A nanobody against a glyoxalase, replacement by replacement

The surface this nanobody covers is a patchwork of loops, with two helices at one edge and short stretches of strand near the middle. Prolines and aromatic rings give it hydrophobic spots, set among exposed backbone groups, an arginine and an acidic loop. It belongs to a glyoxalase from the Terrabacteria group of bacteria. Nothing here is measured in an experiment: structures and binding effects alike are computational predictions.

Target sequence: MHRPRIQHVSIPRPPGPASADQARAFFTGVLGLPEKPVPASIASLDLVWFDVGDGTELHLFSEEPRDDSSGRHLCLEVDELDAVRARLVEAGYAPWDTTPIHNRPRFFCRDPFGNTIEYTTILGSYV

Starting nanobody: DVQLQASGGGSVQAGGSLRLSCVASQNISSSAMWGWYRQVPGSQRERVALIQNKVAVYAGSVEGRFTISRDNAKNSIYLQMNNLKPEDSAVYYCRAEGRHSYWGQGTQVTVSS

In silico complex, binder last:
Amino acid sequence: MHRPRIQHVSIPRPPGPASADQARAFFTGVLGLPEKPVPASIASLDLVWFDVGDGTELHLFSEEPRDDSSGRHLCLEVDELDAVRARLVEAGYAPWDTTPIHNRPRFFCRDPFGNTIEYTTILGSYV
Amino acid sequence: DVQLQASGGGSVQAGGSLRLSCVASQNISSSAMWGWYRQVPGSQRERVALIQNKVAVYAGSVEGRFTISRDNAKNSIYLQMNNLKPEDSAVYYCRAEGRHSYWGQGTQVTVSS
Repeated sequence: MHRPRIQHVSIPRPPGPASADQARAFFTGVLGLPEKPVPASIASLDLVWFDVGDGTELHLFSEEPRDDSSGRHLCLEVDELDAVRARLVEAGYAPWDTTPIHNRPRFFCRDPFGNTIEYTTILGSYV
Repeated sequence: DVQLQASGGGSVQAGGSLRLSCVASQNISSSAMWGWYRQVPGSQRERVALIQNKVAVYAGSVEGRFTISRDNAKNSIYLQMNNLKPEDSAVYYCRAEGRHSYWGQGTQVTVSS
């Protein structure tokens, strides 16, 4: 039996075209993720989809964000960690550092909607 | 303990403007998110605006009419509310969220027709 794989992660954005444009400006414009078409059968659900590589997707679904203090996040593996940090700062975001992990330099930053995202480059074994 | 103090609420006629202020009693991390929320009795609390550093997002119902801003030197955020409508009437709360979450006391906004 093959191990299950993550096919996508879904995170919220406020309803409406303004937040859809913000999602595109951030995920494509700052992070470089290509947009993917939403299937016709669910096109009316106010969705924006992005390609994160190797058949994995990131979905921005419509929901007014709830008041929820949480450590929940997704992590994006990137090739040029310092360049990604610099692009986020230039775009007006505020990355932060936390407890280091051996061979996995990393930082956190929120997207425009308040979702937490971790960014890392994998340099080798963490042990 | 961090205390948030919200102010600037009041009564105004439709089409008018108000500016809400929220000040923290201590420095809050530069990576913290600040927000304005509102609640009408009997309804869930709604996020109106959120800001991290210079990037802001708004609820669809207030987009284009409200502007959130942050002054880190004063440990403060503001909500400029223009072209107010009766449906904007609510108690408005400010929030600062970082490693800990802090809420201000509400300030009443009443918009009459």

Residues are numbered sequentially along each chain, not by an antibody scheme. In the starting model, the binder's CDR2 lies across target residues Gly92, Tyr93, Pro112 and Phe113, while CDR1 reaches the target's Arg110 and CDR3 its Asp67. Each candidate is built on the baseline, the best design up to that point, and compared with it.

Candidate 1. Introducing E97Y is predicted to lower binding to the target. The binder's Glu97, in CDR3, only grazes target residues Asp68, Ser69 and Arg110, yet with tyrosine there the model finds no reliable pose. The acid may complement Arg110 from a distance, which a neutral ring cannot do. The baseline stays.

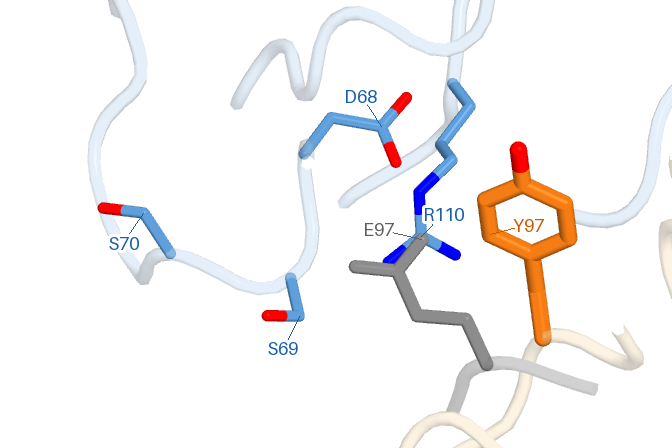
E97Y beside target Asp68, Ser69, Ser70 and Arg110, with the old side chain gray, the new one orange and target residues blue. Only one of the repeated predictions is pictured each time, with dashes for its possible hydrogen bonds; a bond that most other predictions lack is treated as absent in the text.

Candidate 2. According to the structural model, K54S sharply decreases binding and is set aside. Lys54, in the binder's CDR2, rests against the target's Gly92, and their backbones share a hydrogen bond. The serine variant has no convincing placement. Serine could make the same backbone bond, so the longer side chain or its charge probably matters.

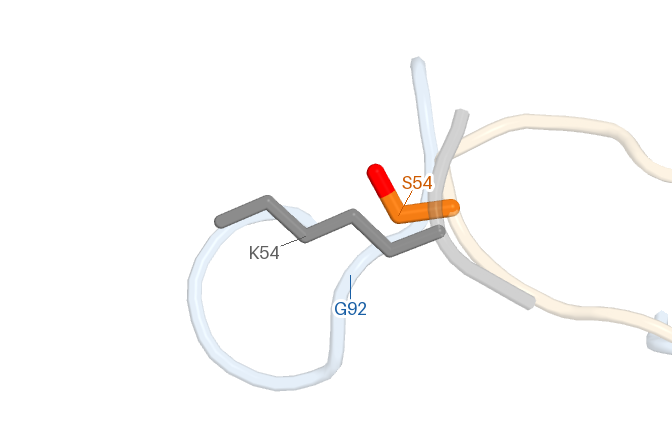
K54S, overlaid on the baseline pose, near target Gly92.

Candidate 3. For R95G, predicted binding heads steeply downward. The binder's Arg95, in CDR3, forms a salt bridge with the target's Asp67, and without it the complex cannot be placed with confidence. Glycine removes the charge and loosens the backbone, and either could contribute. Arginine stays.

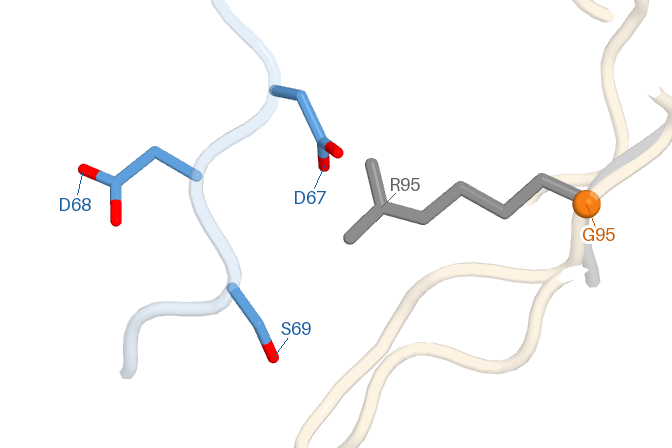
R95G, overlaid on the baseline pose, near target Asp67, Asp68 and Ser69.

Candidate 4. Relative to the baseline, E97N seems in the model to strongly disfavor complex formation, and it is dropped. Glutamate's light touch on the target's Asp68, Ser69 and Arg110 gives way to an uncertain pose. A small amide and a large ring both fall short here, pointing to the missing negative charge more than to bulk.

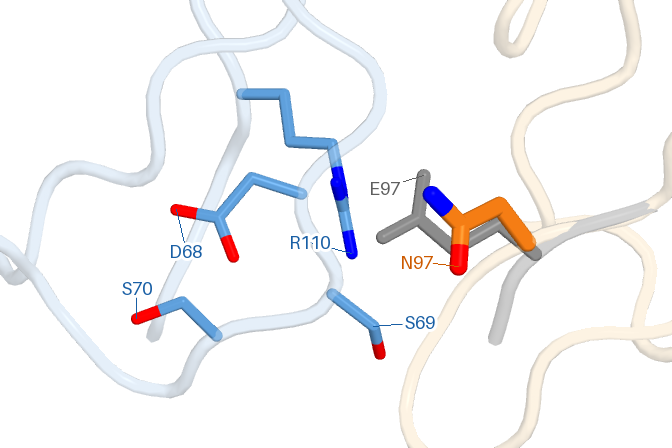
E97N, overlaid on the baseline pose, near target Asp68, Ser69, Ser70 and Arg110.

Candidate 5. With Q52M, modelled engagement of the target wanes. The binder's Gln52, in CDR2, lies against target Tyr93 and Arg110 and hydrogen-bonds to the backbone of Arg110 and Asp111. Methionine has similar reach but no amide, which plausibly explains why no dependable pose emerges. The baseline is unchanged.

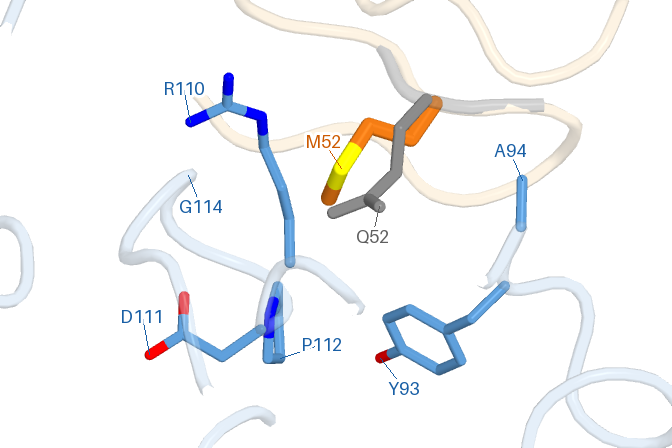
Q52M among target Tyr93, Ala94, Arg110, Asp111, Pro112 and Gly114.

Candidate 6. Introducing S31R/L50K/Q52R/V55G is expected to lower binding greatly, and the set is discarded. Beforehand, the binder's Ser31 in CDR1 brushes target Ala94 and Trp96, and Leu50 in CDR2 brushes Phe113 and Gly114. Gln52 makes its backbone bonds, while Val55 covers target Gly92, Tyr93 and Pro112. Afterward the pose is unresolved. Adding positive charges near the target's Arg110 while stripping out hydrophobic side chains may be costly, but no single replacement can be blamed.

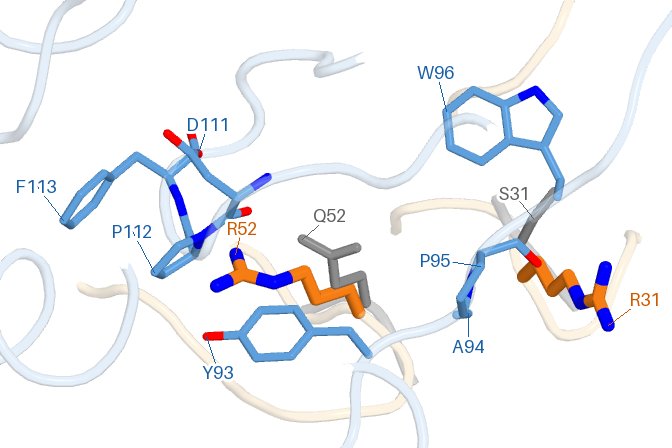
Q52R and S31R, overlaid on the baseline pose, near target Tyr93, Ala94, Pro95, Trp96, Asp111, Pro112 and Phe113.

Candidate 7. According to the structural model, S31R alone increases binding, and it becomes the baseline. Where serine hardly reaches the target's Ala94 and Trp96, arginine settles against both. Its long chain and flat, charged tip are well suited to an aromatic neighbor, apparently outweighing a lost contact between the binder's Val55 and target Gly92.

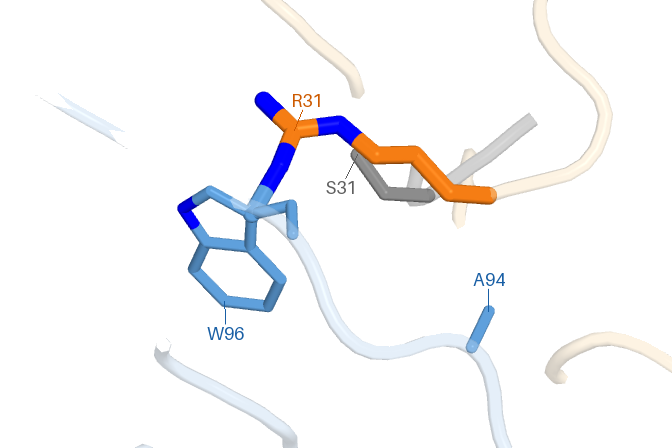
S31R beside target Ala94 and Trp96.

Candidate 8. For N53G, the computed direction of binding is sharply downward. Asn53, in the binder's CDR2, sits against the target's Gly92 and hydrogen-bonds to its backbone. Glycine has no side chain to do so, and the pose becomes doubtful. In this version of the loop, asparagine appears to be an anchor, and it is retained.

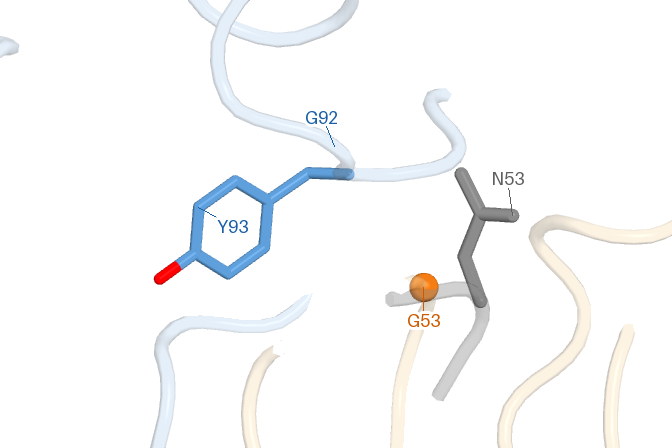
N53G beside target Gly92 and Tyr93.

Candidate 9. Relative to the baseline, R31E is predicted to strongly disfavor the complex. Arginine's fit against target Ala94 and Trp96 gives way to no credible pose. A shorter, negative side chain is probably a poor partner for tryptophan's electron-rich face and the nearby target Asp97. Arg31 remains.

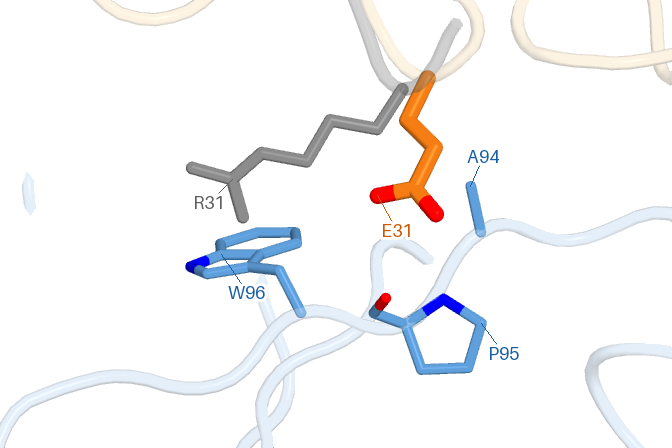
R31E, overlaid on the baseline pose, near target Ala94, Pro95 and Trp96.

Candidate 10. With V55F, predicted engagement weakens. Valine touches both Tyr93 and Pro112 of the target, whereas phenylalanine keeps only Tyr93. The binder's Leu50 gains contact with target Phe113, but the ring seems to fit this loop arrangement poorly, and it is not adopted.

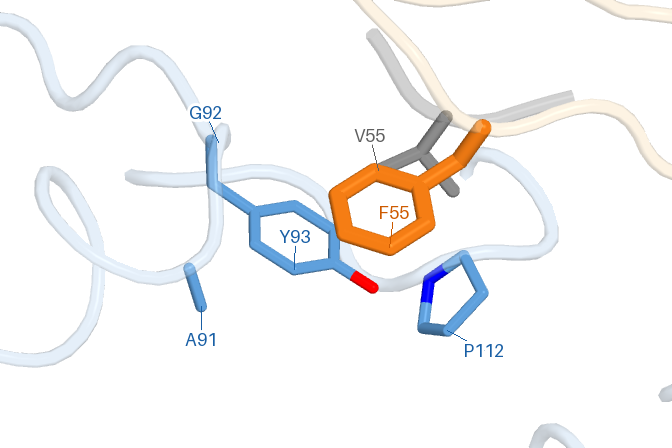
V55F beside target Ala91, Gly92, Tyr93 and Pro112.

Candidate 11. Introducing V57T is predicted to raise binding, and it joins Arg31 in the baseline. Valine at this CDR2 position leans on target Pro14 and Phe113. Threonine keeps Phe113, trades Pro14 for Pro112 and hydrogen-bonds to the target's Gln22. It is shaped like valine but carries a hydroxyl, a likely advantage where a hydrophobic patch meets a polar edge.

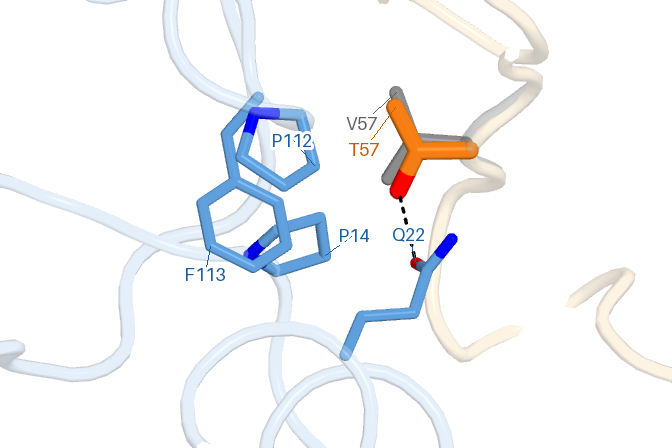
V57T among target Pro14, Gln22, Pro112 and Phe113.

Candidate 12. According to the model, V55F on this baseline decreases binding. Valine now contacts target Gly92, Tyr93 and Pro112, but the ring merely skims Ala91 and Tyr93. A new contact between the binder's Ala59 and target Pro65 apparently cannot compensate, so valine stays.

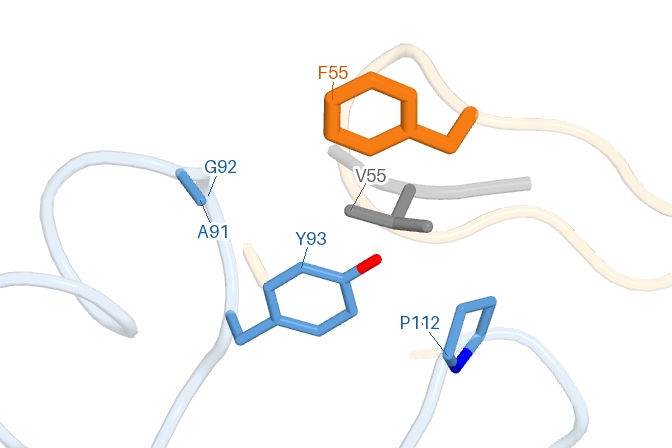
V55F, in the Thr57 background, beside target Ala91, Gly92, Tyr93 and Pro112.

Candidate 13. For V55T/Y58H/A59N/R95E, predicted binding falls steeply, and none is kept. The binder's Tyr58 and Ala59, in CDR2, only skirt target Pro14, with Ala59 also near Glu64 and Pro65. Val55 sits on its usual patch and Arg95 pairs with target Asp67. The variant has no trustworthy pose. Facing Asp67 with another acid is a natural suspect, though this candidate cannot isolate it.

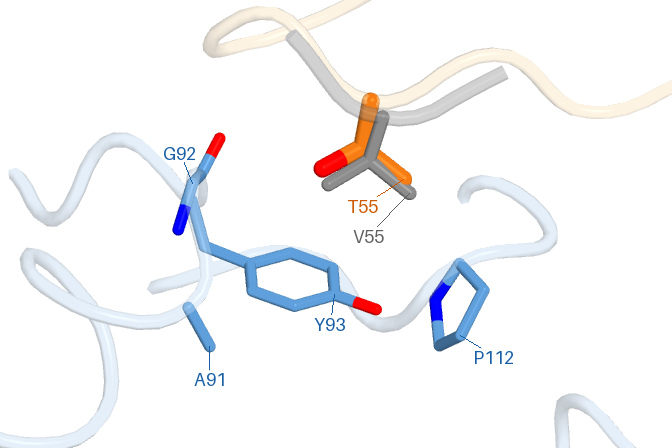
V55T, overlaid on the baseline pose, near target Ala91, Gly92, Tyr93 and Pro112.

Candidate 14. Relative to the baseline, M33D strongly disfavors the modelled complex and is rejected. The binder's Met33, in CDR1, lies along the target's Arg110. Aspartate might look like a good partner for arginine, but no clear pose results. The site may need methionine's reach and nonpolar surface more than an opposite charge.

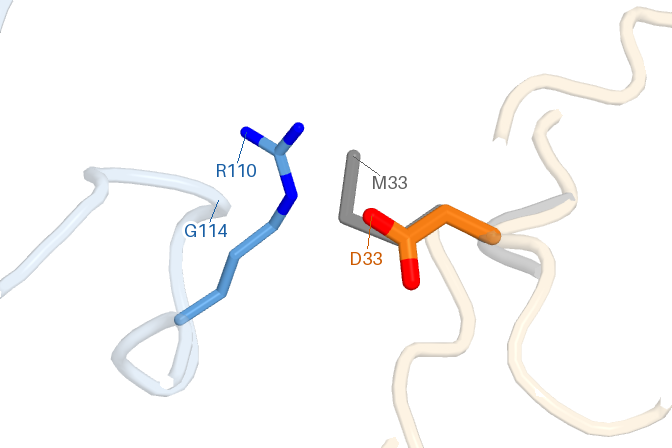
M33D, overlaid on the baseline pose, near target Arg110 and Gly114.

Candidate 15. With L50Y/V55I/Y58R/E97V, computed engagement drops sharply, so the baseline holds. Before the change, the binder's Leu50 meets target Phe113, Val55 covers Gly92, Tyr93 and Pro112, and Tyr58 grazes Pro14. Glu97 now forms a salt bridge with target Arg110. The variant's placement is uncertain. Losing that acid fits the earlier results at position 97, though crowding in CDR2 could also contribute.

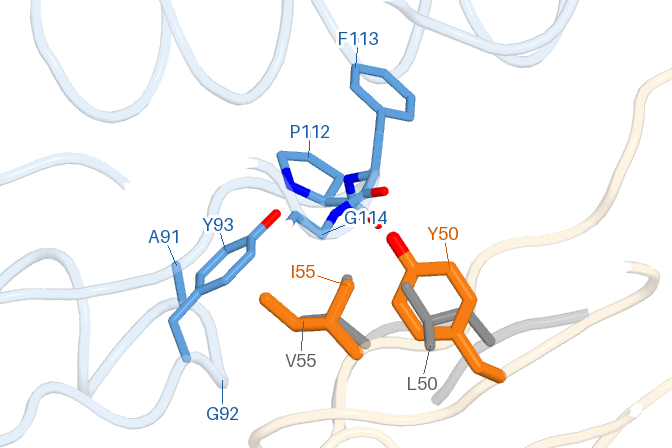
V55I and L50Y, overlaid on the baseline pose, near target Ala91, Gly92, Tyr93, Pro112, Phe113 and Gly114.

Candidate 16. Introducing Q52N/N53G/V55F/G98N is predicted to raise binding greatly, and the whole set is kept. Asn52 preserves glutamine's bond to the target's Asp111 backbone and adds contact with Tyr93 and Pro112. Gly53 gives up asparagine's bond to Gly92. Phe55 leaves Gly92 and Tyr93 for the helical target residues Gln22 and Ala25, while still touching Pro112. In CDR3, Asn98 just reaches target Ala94, where glycine had no steady contact. The binder's Arg31 gains target Val89, Gly92 and a bond to the Tyr93 backbone. Lost are the bonds from binder Thr57 to Gln22 and from Arg47 to Pro65, and binder Glu63's contact with Ala18. N53G and V55F each score as setbacks alone, so context matters. Perhaps smaller residues at 52 and 53 let the loop seat the ring differently, but no one replacement can take the credit.

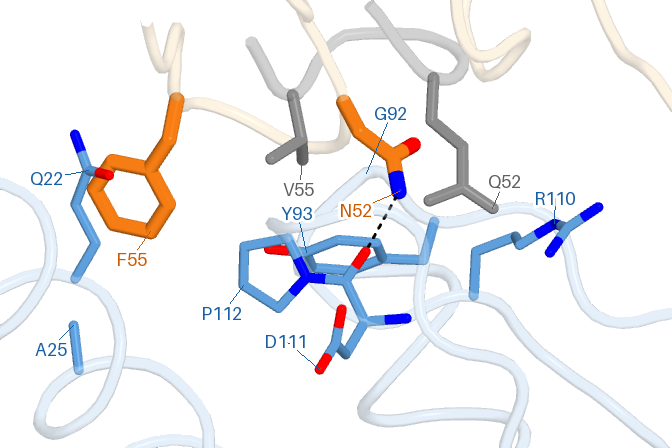
Q52N and V55F among target Gln22, Ala25, Gly92, Tyr93, Arg110, Asp111 and Pro112.

That candidate is the best overall. It carries S31R/Q52N/N53G/V55F/V57T/G98N, has a confidently modelled interface and is predicted to bind far better than the start.

Final nanobody: DVQLQASGGGSVQAGGSLRLSCVASQNISSRAMWGWYRQVPGSQRERVALINGKFATYAGSVEGRFTISRDNAKNSIYLQMNNLKPEDSAVYYCRAENRHSYWGQGTQVTVSS

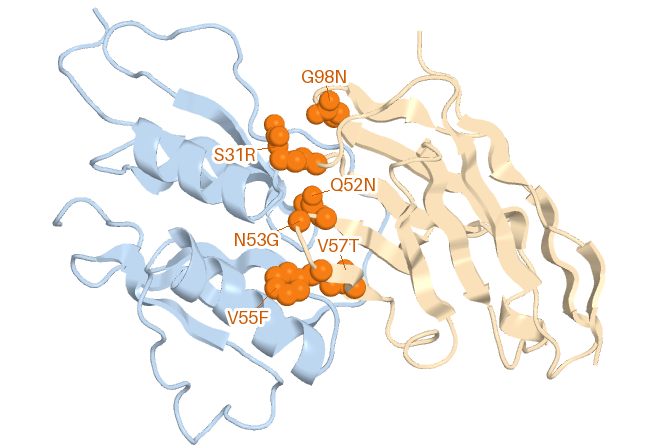
The whole final complex, with the target pale blue, the binder pale orange and side chains that differ from the start as orange spheres.

So what does this target want? The predictions favor a binder that covers the target's Tyr93, Pro112 and Phe113 while hydrogen-bonding to the backbone around them. On the binder, that means a long, positive arginine at 31, an amide at 52, leucine at 50 and a compact threonine at 57. Position 55 suits a hydrophobic side chain: valine in the original loop, and phenylalanine only alongside the accompanying replacements, which include glycine at 53. Lysine is preferred over serine at 54.

The target's Arg110 is best met by the binder's Met33 and an acid at 97, and its Asp67 by a positive charge. In the final model, framework Arg45 supplies that salt bridge, with binder Tyr37 and Trp103 alongside. Arg95 instead sits near the like-charged Arg110, so its earlier role may no longer apply.

The predictions argue against acids at binder positions 31 and 33, neutral residues at 97, methionine at 52, and changing 53 to glycine or 55 to phenylalanine in isolation.